# Minibinder recognition of a Fusobacterium alanyl-tRNA synthetase family protein

Target sequence: MENIKVNIKKISDKTYEILNSPFYVDGKGGQLGDRGTISDVNIVEVKENLVILDKNLEDGEYTYFIDEKRREDIRQQHTAQHIFSAEAYNNFGLNTVGFRMAEEYTTVDLDQKDISKEIIDKLEELVNNDIKTDIVVEEEIYTNEEAHKIENLRKAIKDKIKGDVRFIKIGDIDICACAGFHVSRTSQIEIFKIINYENIKGNYTRFYFLAGERAKADYNKKHDIIKKLTNIFSCKDDEILEMLDKSLTEKVKVSTELKSLSMKYAELMVKDFENTFIEYKEHKVLIYNEDENLVNILPRFVNLDKFLLLSGYVKNYALNSNIYDCKAIISSITKSFPTIKGGGGKNKGNIKLDKAYSRDELIELIKKGIDNNNE

Starting minibinder, 70 residues: MFFDFEKFSNEEIEKFLQAAAEIVRHDDDEAKASVKPLLLQLFEYLTKKGSFMSRRFRRRARVLLEFLSS

In silico complex, binder last:
Amino acid sequence: MENIKVNIKKISDKTYEILNSPFYVDGKGGQLGDRGTISDVNIVEVKENLVILDKNLEDGEYTYFIDEKRREDIRQQHTAQHIFSAEAYNNFGLNTVGFRMAEEYTTVDLDQKDISKEIIDKLEELVNNDIKTDIVVEEEIYTNEEAHKIENLRKAIKDKIKGDVRFIKIGDIDICACAGFHVSRTSQIEIFKIINYENIKGNYTRFYFLAGERAKADYNKKHDIIKKLTNIFSCKDDEILEMLDKSLTEKVKVSTELKSLSMKYAELMVKDFENTFIEYKEHKVLIYNEDENLVNILPRFVNLDKFLLLSGYVKNYALNSNIYDCKAIISSITKSFPTIKGGGGKNKGNIKLDKAYSRDELIELIKKGIDNNNE
Amino acid sequence: MFFDFEKFSNEEIEKFLQAAAEIVRHDDDEAKASVKPLLLQLFEYLTKKGSFMSRRFRRRARVLLEFLSS
Repeated sequence: MENIKVNIKKISDKTYEILNSPFYVDGKGGQLGDRGTISDVNIVEVKENLVILDKNLEDGEYTYFIDEKRREDIRQQHTAQHIFSAEAYNNFGLNTVGFRMAEEYTTVDLDQKDISKEIIDKLEELVNNDIKTDIVVEEEIYTNEEAHKIENLRKAIKDKIKGDVRFIKIGDIDICACAGFHVSRTSQIEIFKIINYENIKGNYTRFYFLAGERAKADYNKKHDIIKKLTNIFSCKDDEILEMLDKSLTEKVKVSTELKSLSMKYAELMVKDFENTFIEYKEHKVLIYNEDENLVNILPRFVNLDKFLLLSGYVKNYALNSNIYDCKAIISSITKSFPTIKGGGGKNKGNIKLDKAYSRDELIELIKKGIDNNNE
Repeated sequence: MFFDFEKFSNEEIEKFLQAAAEIVRHDDDEAKASVKPLLLQLFEYLTKKGSFMSRRFRRRARVLLEFLSS
């Protein structure tokens, strides 16, 4: 048959003007645009009279290809949306107030919030029944006068449309003005799946759906996730939630037992720990940076009427004392070390270090905080 | 209760079906019980008709009746 050719003229890097473009524009009517090639260079975006390519070409005339697998996918999503909007309107009085086809899913906005699960499940069932029924999808072109005589349209014809109006008729389900791509029979959609819904601004509900191969791929992906979970828990599909609950309950139990044992250990060790104090300029300083489980517990057991306790793990430290001014010491530290953050009150403060400090480094840090405490 | 649907225009049948759809949407068992026999009456009346609009209206009545029965 005839070669299909297009003339392109560069207007900026990878961006070309095409007069009388054969490519459907991205976002027109809420639908995805065409992809394909011009001289084996990929089309990555289509705009009004423009295409964006993934490589530069010289100005001239080239053969183009339109990705027909992509067009079939678009037909499946778009006709599924018409059926969904029609079923929502006809059976539940729910009007479509937004439609957007994306690469990942399609959205439809219905004009009510908090739509019940029973209605949502029924809508999904109705759309899949319409697909199973294999209903003929027809294009009918009306004059503008004829189009305005059609009764009971779910979507009004915009007054600014002056020429002939293209209608898509789906058997006894729907008749709707549309310029986009559609299947010829509803069974070609194959399957319809609502994958999410949420309330949005304006008291609307946004529905997310997949049709055709997208829905099959989503099922396969989710099946693989479930298979991995059954391997992790060594269980059947229907046992996963029970096994997860058991694991989370045991985690809480072990965490509680660890805290109890840590409290008992702190009580037993605190006198020996207090004997490790360092005296510096009339401050008796205790430093603890070993067992993370003891860090928050030690202030409860250490004699804070006698000691200045610096306790922490990795980068997060606390300073506790009932007789030394923790706020003043921390302020002195942060003044001397701009990368160290901290604050708090007279008896307790927090310090965020810029790295993990050794015990010796922590000793030098606290000494500088005591020395430089000058206002 | 019954309506004389032979006297209804297509616009009036549309308004009735939209009102029924709204009733079905809400959790009001008394209203649902009241509308069900009217939907059955409409469905049976429309079964005798053969126009494009009557087939569309009949389908909508059937779906509402099925939903109310589940």

The target is a Fusobacterium protein containing an alanyl-transfer RNA synthetase family domain. Its site combines helical residues, including Tyr89 to Phe92, with a loop bearing Glu151 and Asn152 and a stretch of strand and loop from Lys169 to Ile175. The binder meets it with helices 1 and 3.

All structures and binding outcomes here are computed predictions, not measurements. Each candidate is made from, and compared with, the best design so far, called the incumbent.

## p.Glu14Asp

Glu14, in binder helix 1, hydrogen-bonds to target Tyr89 and rests against target Asn152. What p.Glu14Asp does to predicted binding is reduce it sharply. No reliable bound arrangement emerges. Aspartate keeps the charge but is one carbon shorter, and may not reach Tyr89.

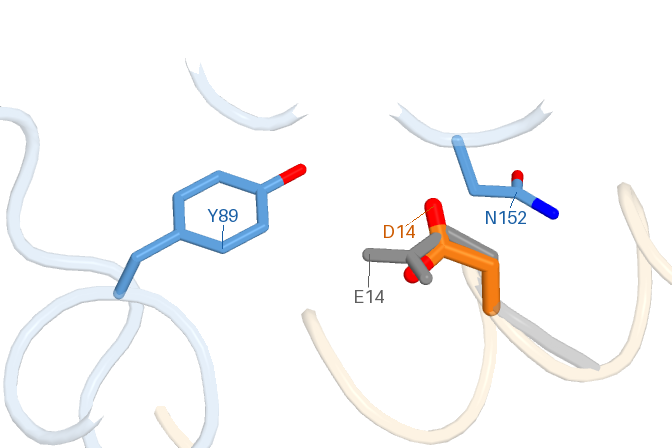
p.Glu14Asp overlaid on the earlier pose, with the old side chain gray, the new one orange, and target Tyr89 and Asn152 blue. Only one of the repeated predictions is pictured each time, with dashes for its possible hydrogen bonds; some don't hold up in repeat predictions, and the text doesn't count them.

## p.Val63Ile

Val63, in binder helix 3, lies against target Asn91 and Leu126. Seemingly, the variant's predicted affinity is higher than the incumbent's. Isoleucine keeps both partners, and binder Arg56 gains a hydrogen bond to the target's Ile173 backbone. The extra carbon probably fills the space better. The change is carried forward.

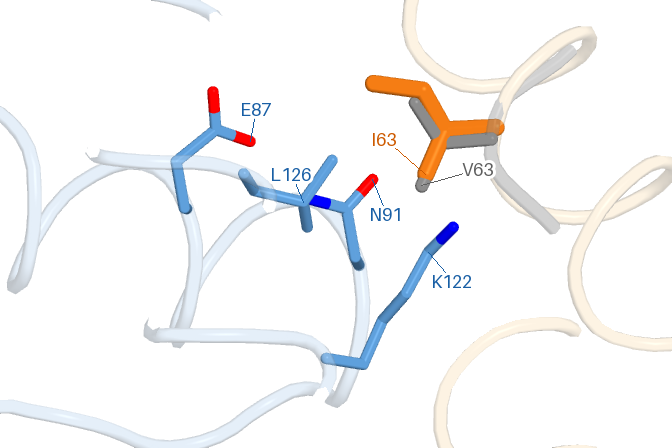
p.Val63Ile with target Glu87, Asn91, Lys122 and Leu126.

## p.Glu14Asp on the Ile63 background

Binder Glu14 still engages target Tyr89 and Asn152. One would expect the aspartate variant to bind far more weakly than the incumbent. Its placement is again uncertain, so Ile63 does not appear to compensate.

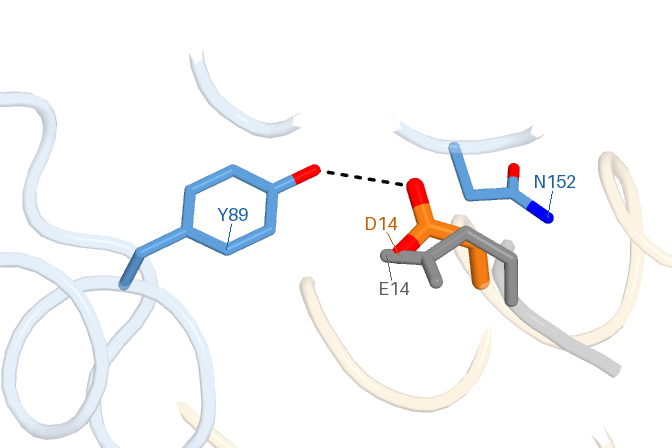
p.Glu14Asp with target Tyr89 and Asn152.

## p.Glu14Gly

This change removes the side chain that meets target Tyr89 and Asn152. In terms of predicted binding, it makes the binder superior to the incumbent, and it is kept.

Glycine only grazes Asn152, but binder Phe57 now rests on that residue, and the binder's Glu11 backbone hydrogen-bonds to target Glu151. Arg56 loses its bond to target Ile173, while Ile63 and Phe67 lose contact with target Leu126 and Glu118, respectively. The vacated space may let the loop settle against the binder, outweighing these losses.

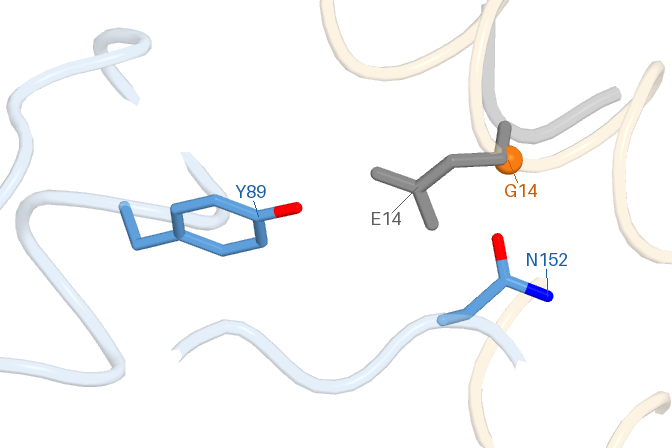
p.Glu14Gly with target Tyr89 and Asn152.

## p.Phe52Trp

Phe52, in binder helix 3, leans on target Lys169. Carrying p.Phe52Trp, the binder forms a modelled interaction stronger than the incumbent's.

Tryptophan extends across target Lys169, Asp174 and Ile175 and hydrogen-bonds to the Gly171 backbone. Binder Met53 gains contact with target Glu151, although Glu11 loses its bond there. The broader ring and its NH donor plausibly explain the gain. Trp52 stays.

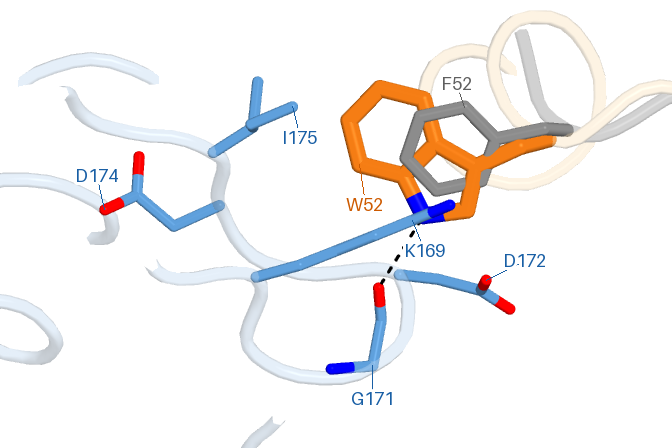
p.Phe52Trp with target Lys169, Gly171, Asp172, Asp174 and Ile175.

## p.Ala21Lys

Ala21, in binder helix 1, sits against target Asn91 and Phe92. If lysine is engineered here, the target is predicted to find the binder a much looser partner. The complex cannot be placed with confidence. A long, charged chain probably fits poorly where a methyl group sat.

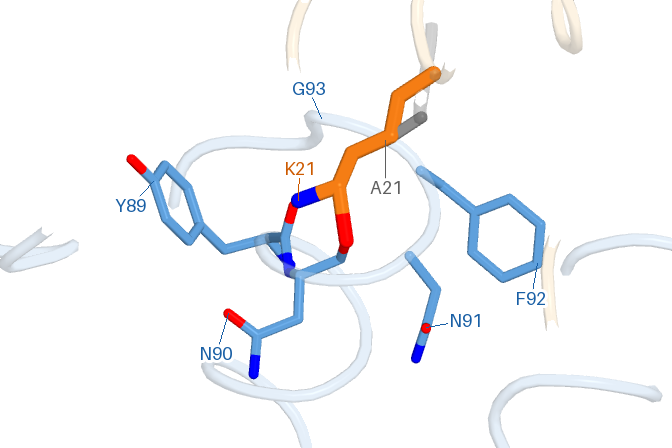
p.Ala21Lys with target Tyr89 through Gly93.

## p.Ala21Met

The same methyl group, against target Asn91 and Phe92, gives way to a flexible, uncharged chain. The effect on computed binding is a steep reduction.

Methionine spreads over target Asn90 through Gly93, and binder Phe67 regains target Glu118. Binder Arg25 trades packing on target Gln112 for a hydrogen bond. However, Gln18 no longer packs against target Tyr89, and Arg56 loses a bond to the target's Asn152 backbone. Bulk seems to disturb neighboring contacts even without charge.

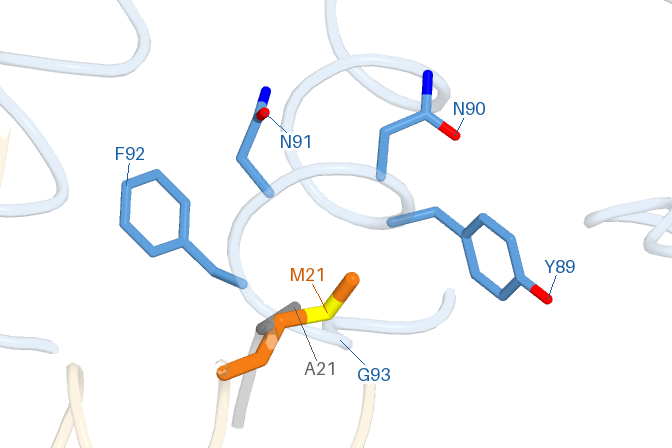
p.Ala21Met with target Tyr89 through Gly93.

## p.Gly14Thr

Binder Gly14 only brushes target Asn152. The threonine variant's predicted affinity is far lower than the incumbent's.

Threonine packs against Asn152 and hydrogen-bonds to it, but binder Arg56 and Phe57 lose that residue, and Met53 loses target Glu151. The new side chain apparently displaces helix 3 from the loop.

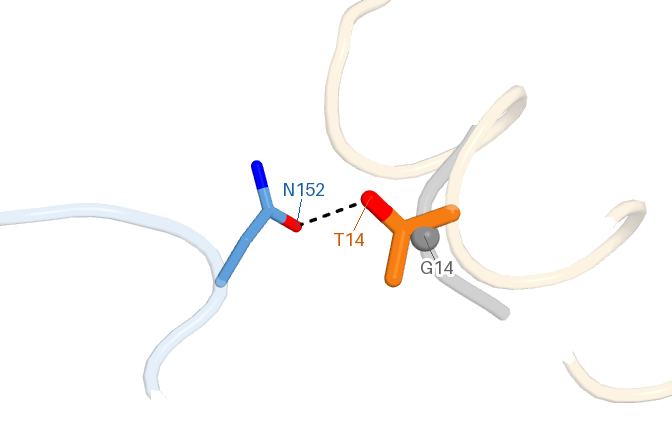
p.Gly14Thr with target Asn152.

## p.Gly14Gln

Glutamine replaces the glycine skimming target Asn152, offering glutamate's length without its charge. One would expect much weaker binding than with the incumbent.

The hydrogen bond to target Tyr89 and the packing on Asn152 return, but Met53, Arg56 and Phe57 suffer the same losses as with threonine. Access to the loop seems worth more than a direct bond from position 14.

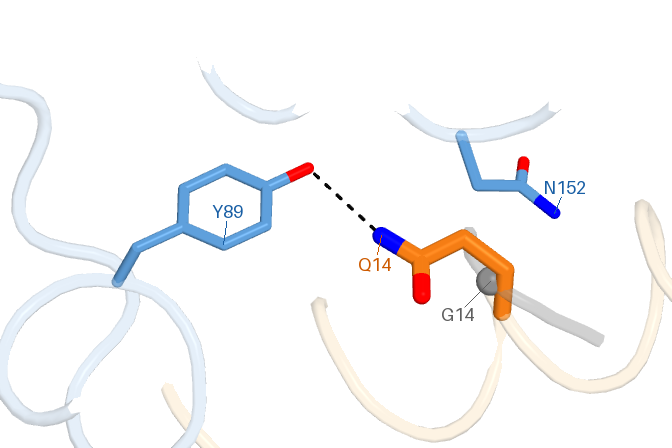
p.Gly14Gln with target Tyr89 and Asn152.

## p.Arg25Tyr

Arg25, in binder helix 1, hydrogen-bonds to the target's Phe92 backbone and lies along Phe92, Leu94, Gln112 and Ile119. For predicted binding, p.Arg25Tyr makes the binder far inferior to the incumbent. No dependable pose results. A rigid ring presumably cannot copy arginine's combination of flexible stem and hydrogen-bonding tip.

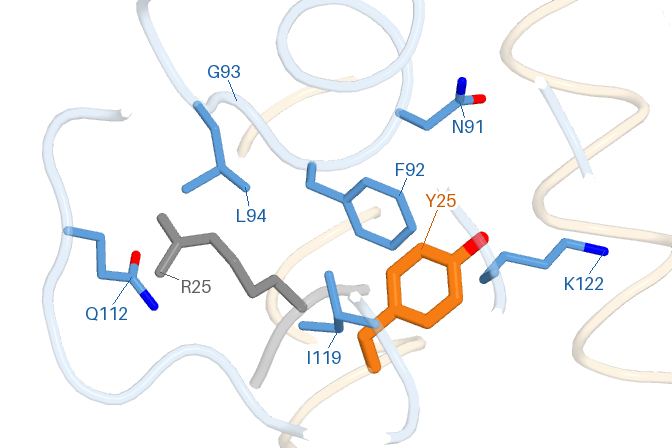
p.Arg25Tyr with target Asn91 through Leu94, Gln112, Ile119 and Lys122.

## p.Arg55Trp

Arg55, in binder helix 3, forms a salt bridge with target Asp172. Carrying tryptophan, the binder makes a far weaker computed interaction than the incumbent. Its position on the target is unresolved, and the loss of the charge pair is a likely cause.

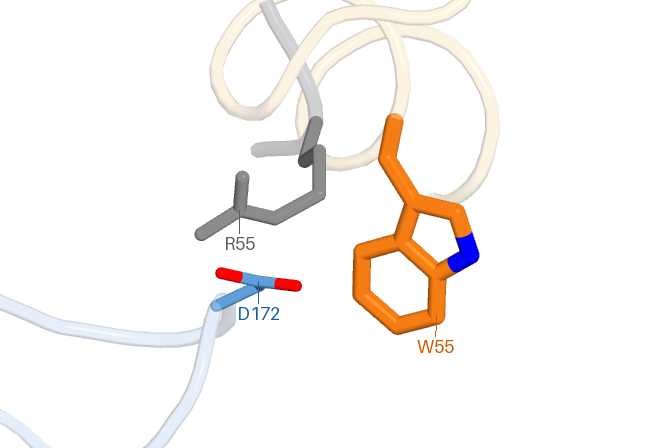
p.Arg55Trp with target Asp172.

## p.Arg56Glu

Arg56, in binder helix 3, bonds to the target's Asn152 backbone and rests on Asp172. With glutamate engineered here, the target is expected to find the binder a much looser partner. No convincing complex forms in the prediction. The reversed charge probably repels Asp172, and a carboxylate cannot donate arginine's hydrogen bond.

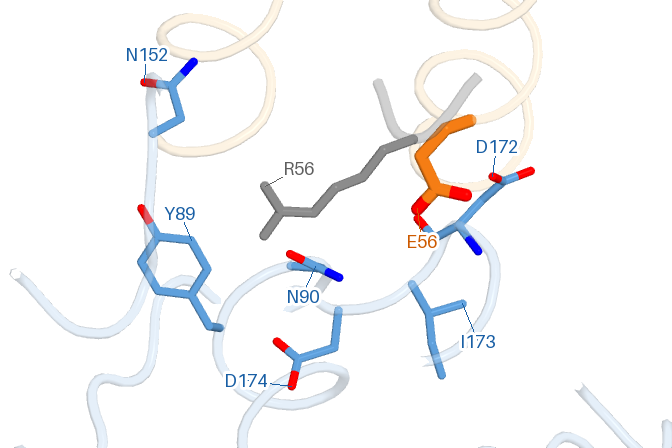
p.Arg56Glu with target Tyr89, Asn90, Asn152 and Asp172 through Asp174.

## p.Ala21Tyr

An aromatic ring replaces binder Ala21 against target Asn91 and Phe92. What this does to predicted binding is cut it severely. The bound pose is uncertain. Charged, aliphatic and aromatic replacements all fare badly here, which points to size as the constraint.

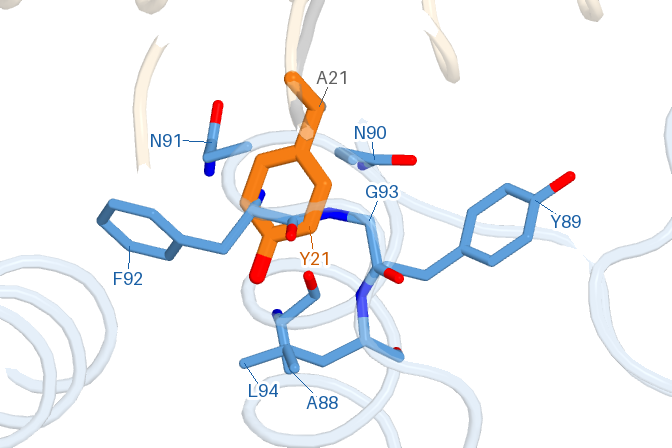
p.Ala21Tyr overlaid on the earlier pose, with target Ala88 through Leu94.

## p.Arg60Lys

Arg60, in binder helix 3, lies against target Asn90. Seemingly, the lysine variant's modelled affinity is far below the incumbent's. Lysine keeps the charge and the packing, and even adds a hydrogen bond to Asn90, so the contacts do not explain the drop.

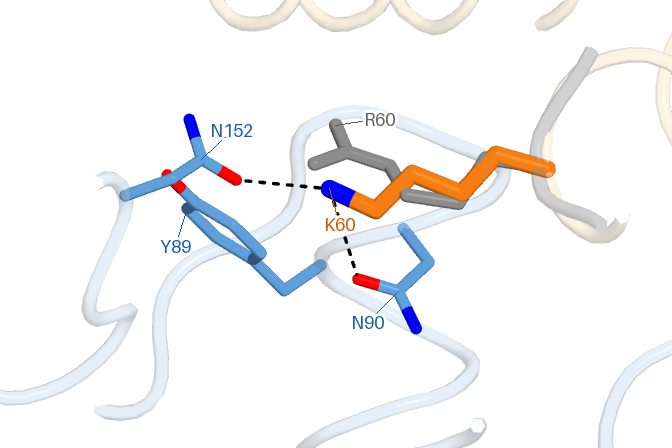
p.Arg60Lys with target Tyr89, Asn90 and Asn152.

## p.Arg55Met

Binder Arg55, paired with target Asp172, becomes a long but neutral residue. One would expect this variant to bind far less tightly than the incumbent.

Methionine scarcely reaches Asp172. Binder Arg59 picks up a salt bridge to it, while Met53 loses target Glu151. Together with the tryptophan result, this suggests that position 55 needs its own positive charge.

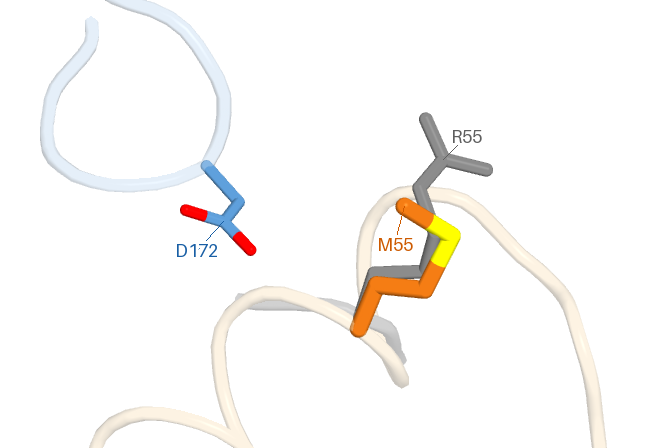
p.Arg55Met with target Asp172.

## p.Leu64Met

Leu64, in binder helix 3, contacts target Asn91. In terms of predicted binding, p.Leu64Met puts the binder ahead of the incumbent, and it is retained.

Methionine keeps that contact. Elsewhere, binder Glu11 regains its backbone bond to target Glu151, Arg55 packs against target Asp172, and Arg56 bonds to target Asn90. An unbranched chain may let the helix seat more comfortably.

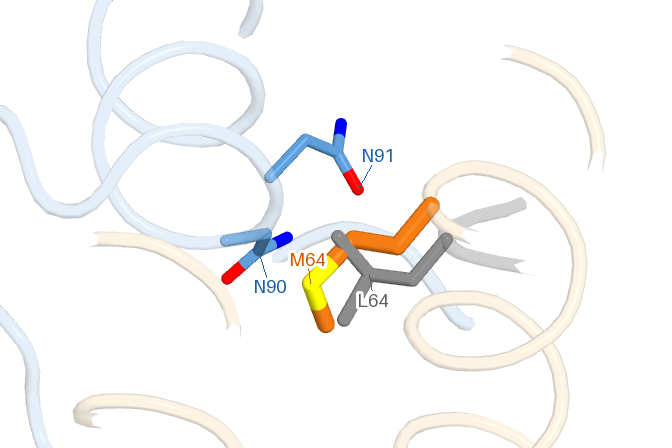
p.Leu64Met with target Asn90 and Asn91.

## The final design

The best design is p.Glu14Gly + p.Phe52Trp + p.Val63Ile + p.Leu64Met. It is predicted to bind far better than the starting binder, with a confidently modelled interface.

Final sequence: MFFDFEKFSNEEIGKFLQAAAEIVRHDDDEAKASVKPLLLQLFEYLTKKGSWMSRRFRRRARIMLEFLSS

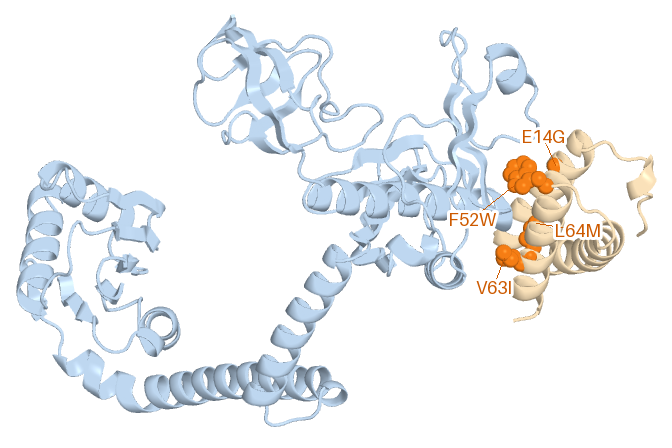
The final complex, with the target pale blue, the binder pale orange, and the changed side chains as orange spheres.

## What the target asks of a binder

On binder helix 1, the predictions favor small residues at two positions. Glycine at 14 appears to leave room at the target's Glu151–Asn152 loop, and alanine at 21 fits against target Asn91 and Phe92. Arginine at 25 combines packing with a backbone hydrogen bond. Binder Gln18 on target Tyr89 and Val24 on target Phe92 also contribute contacts, though neither is varied.

On helix 3, they favor tryptophan at 52, reaching target Lys169, Gly171 and Ile175, and nonpolar isoleucine at 63 and methionine at 64 around target Asn91. Arginine is preferred at 55 and 56, beside target Asp172, and at 60, against target Asn90. Binder Arg59, bridging target Glu87 and Asp130, and Phe67, on target Phe92, persist untested.

The predictions disfavor bulk at 21, aspartate, threonine or glutamine at 14, and every tested replacement of an arginine, even lysine. An added contact is a poor guide on its own, because it can cost others across the interface.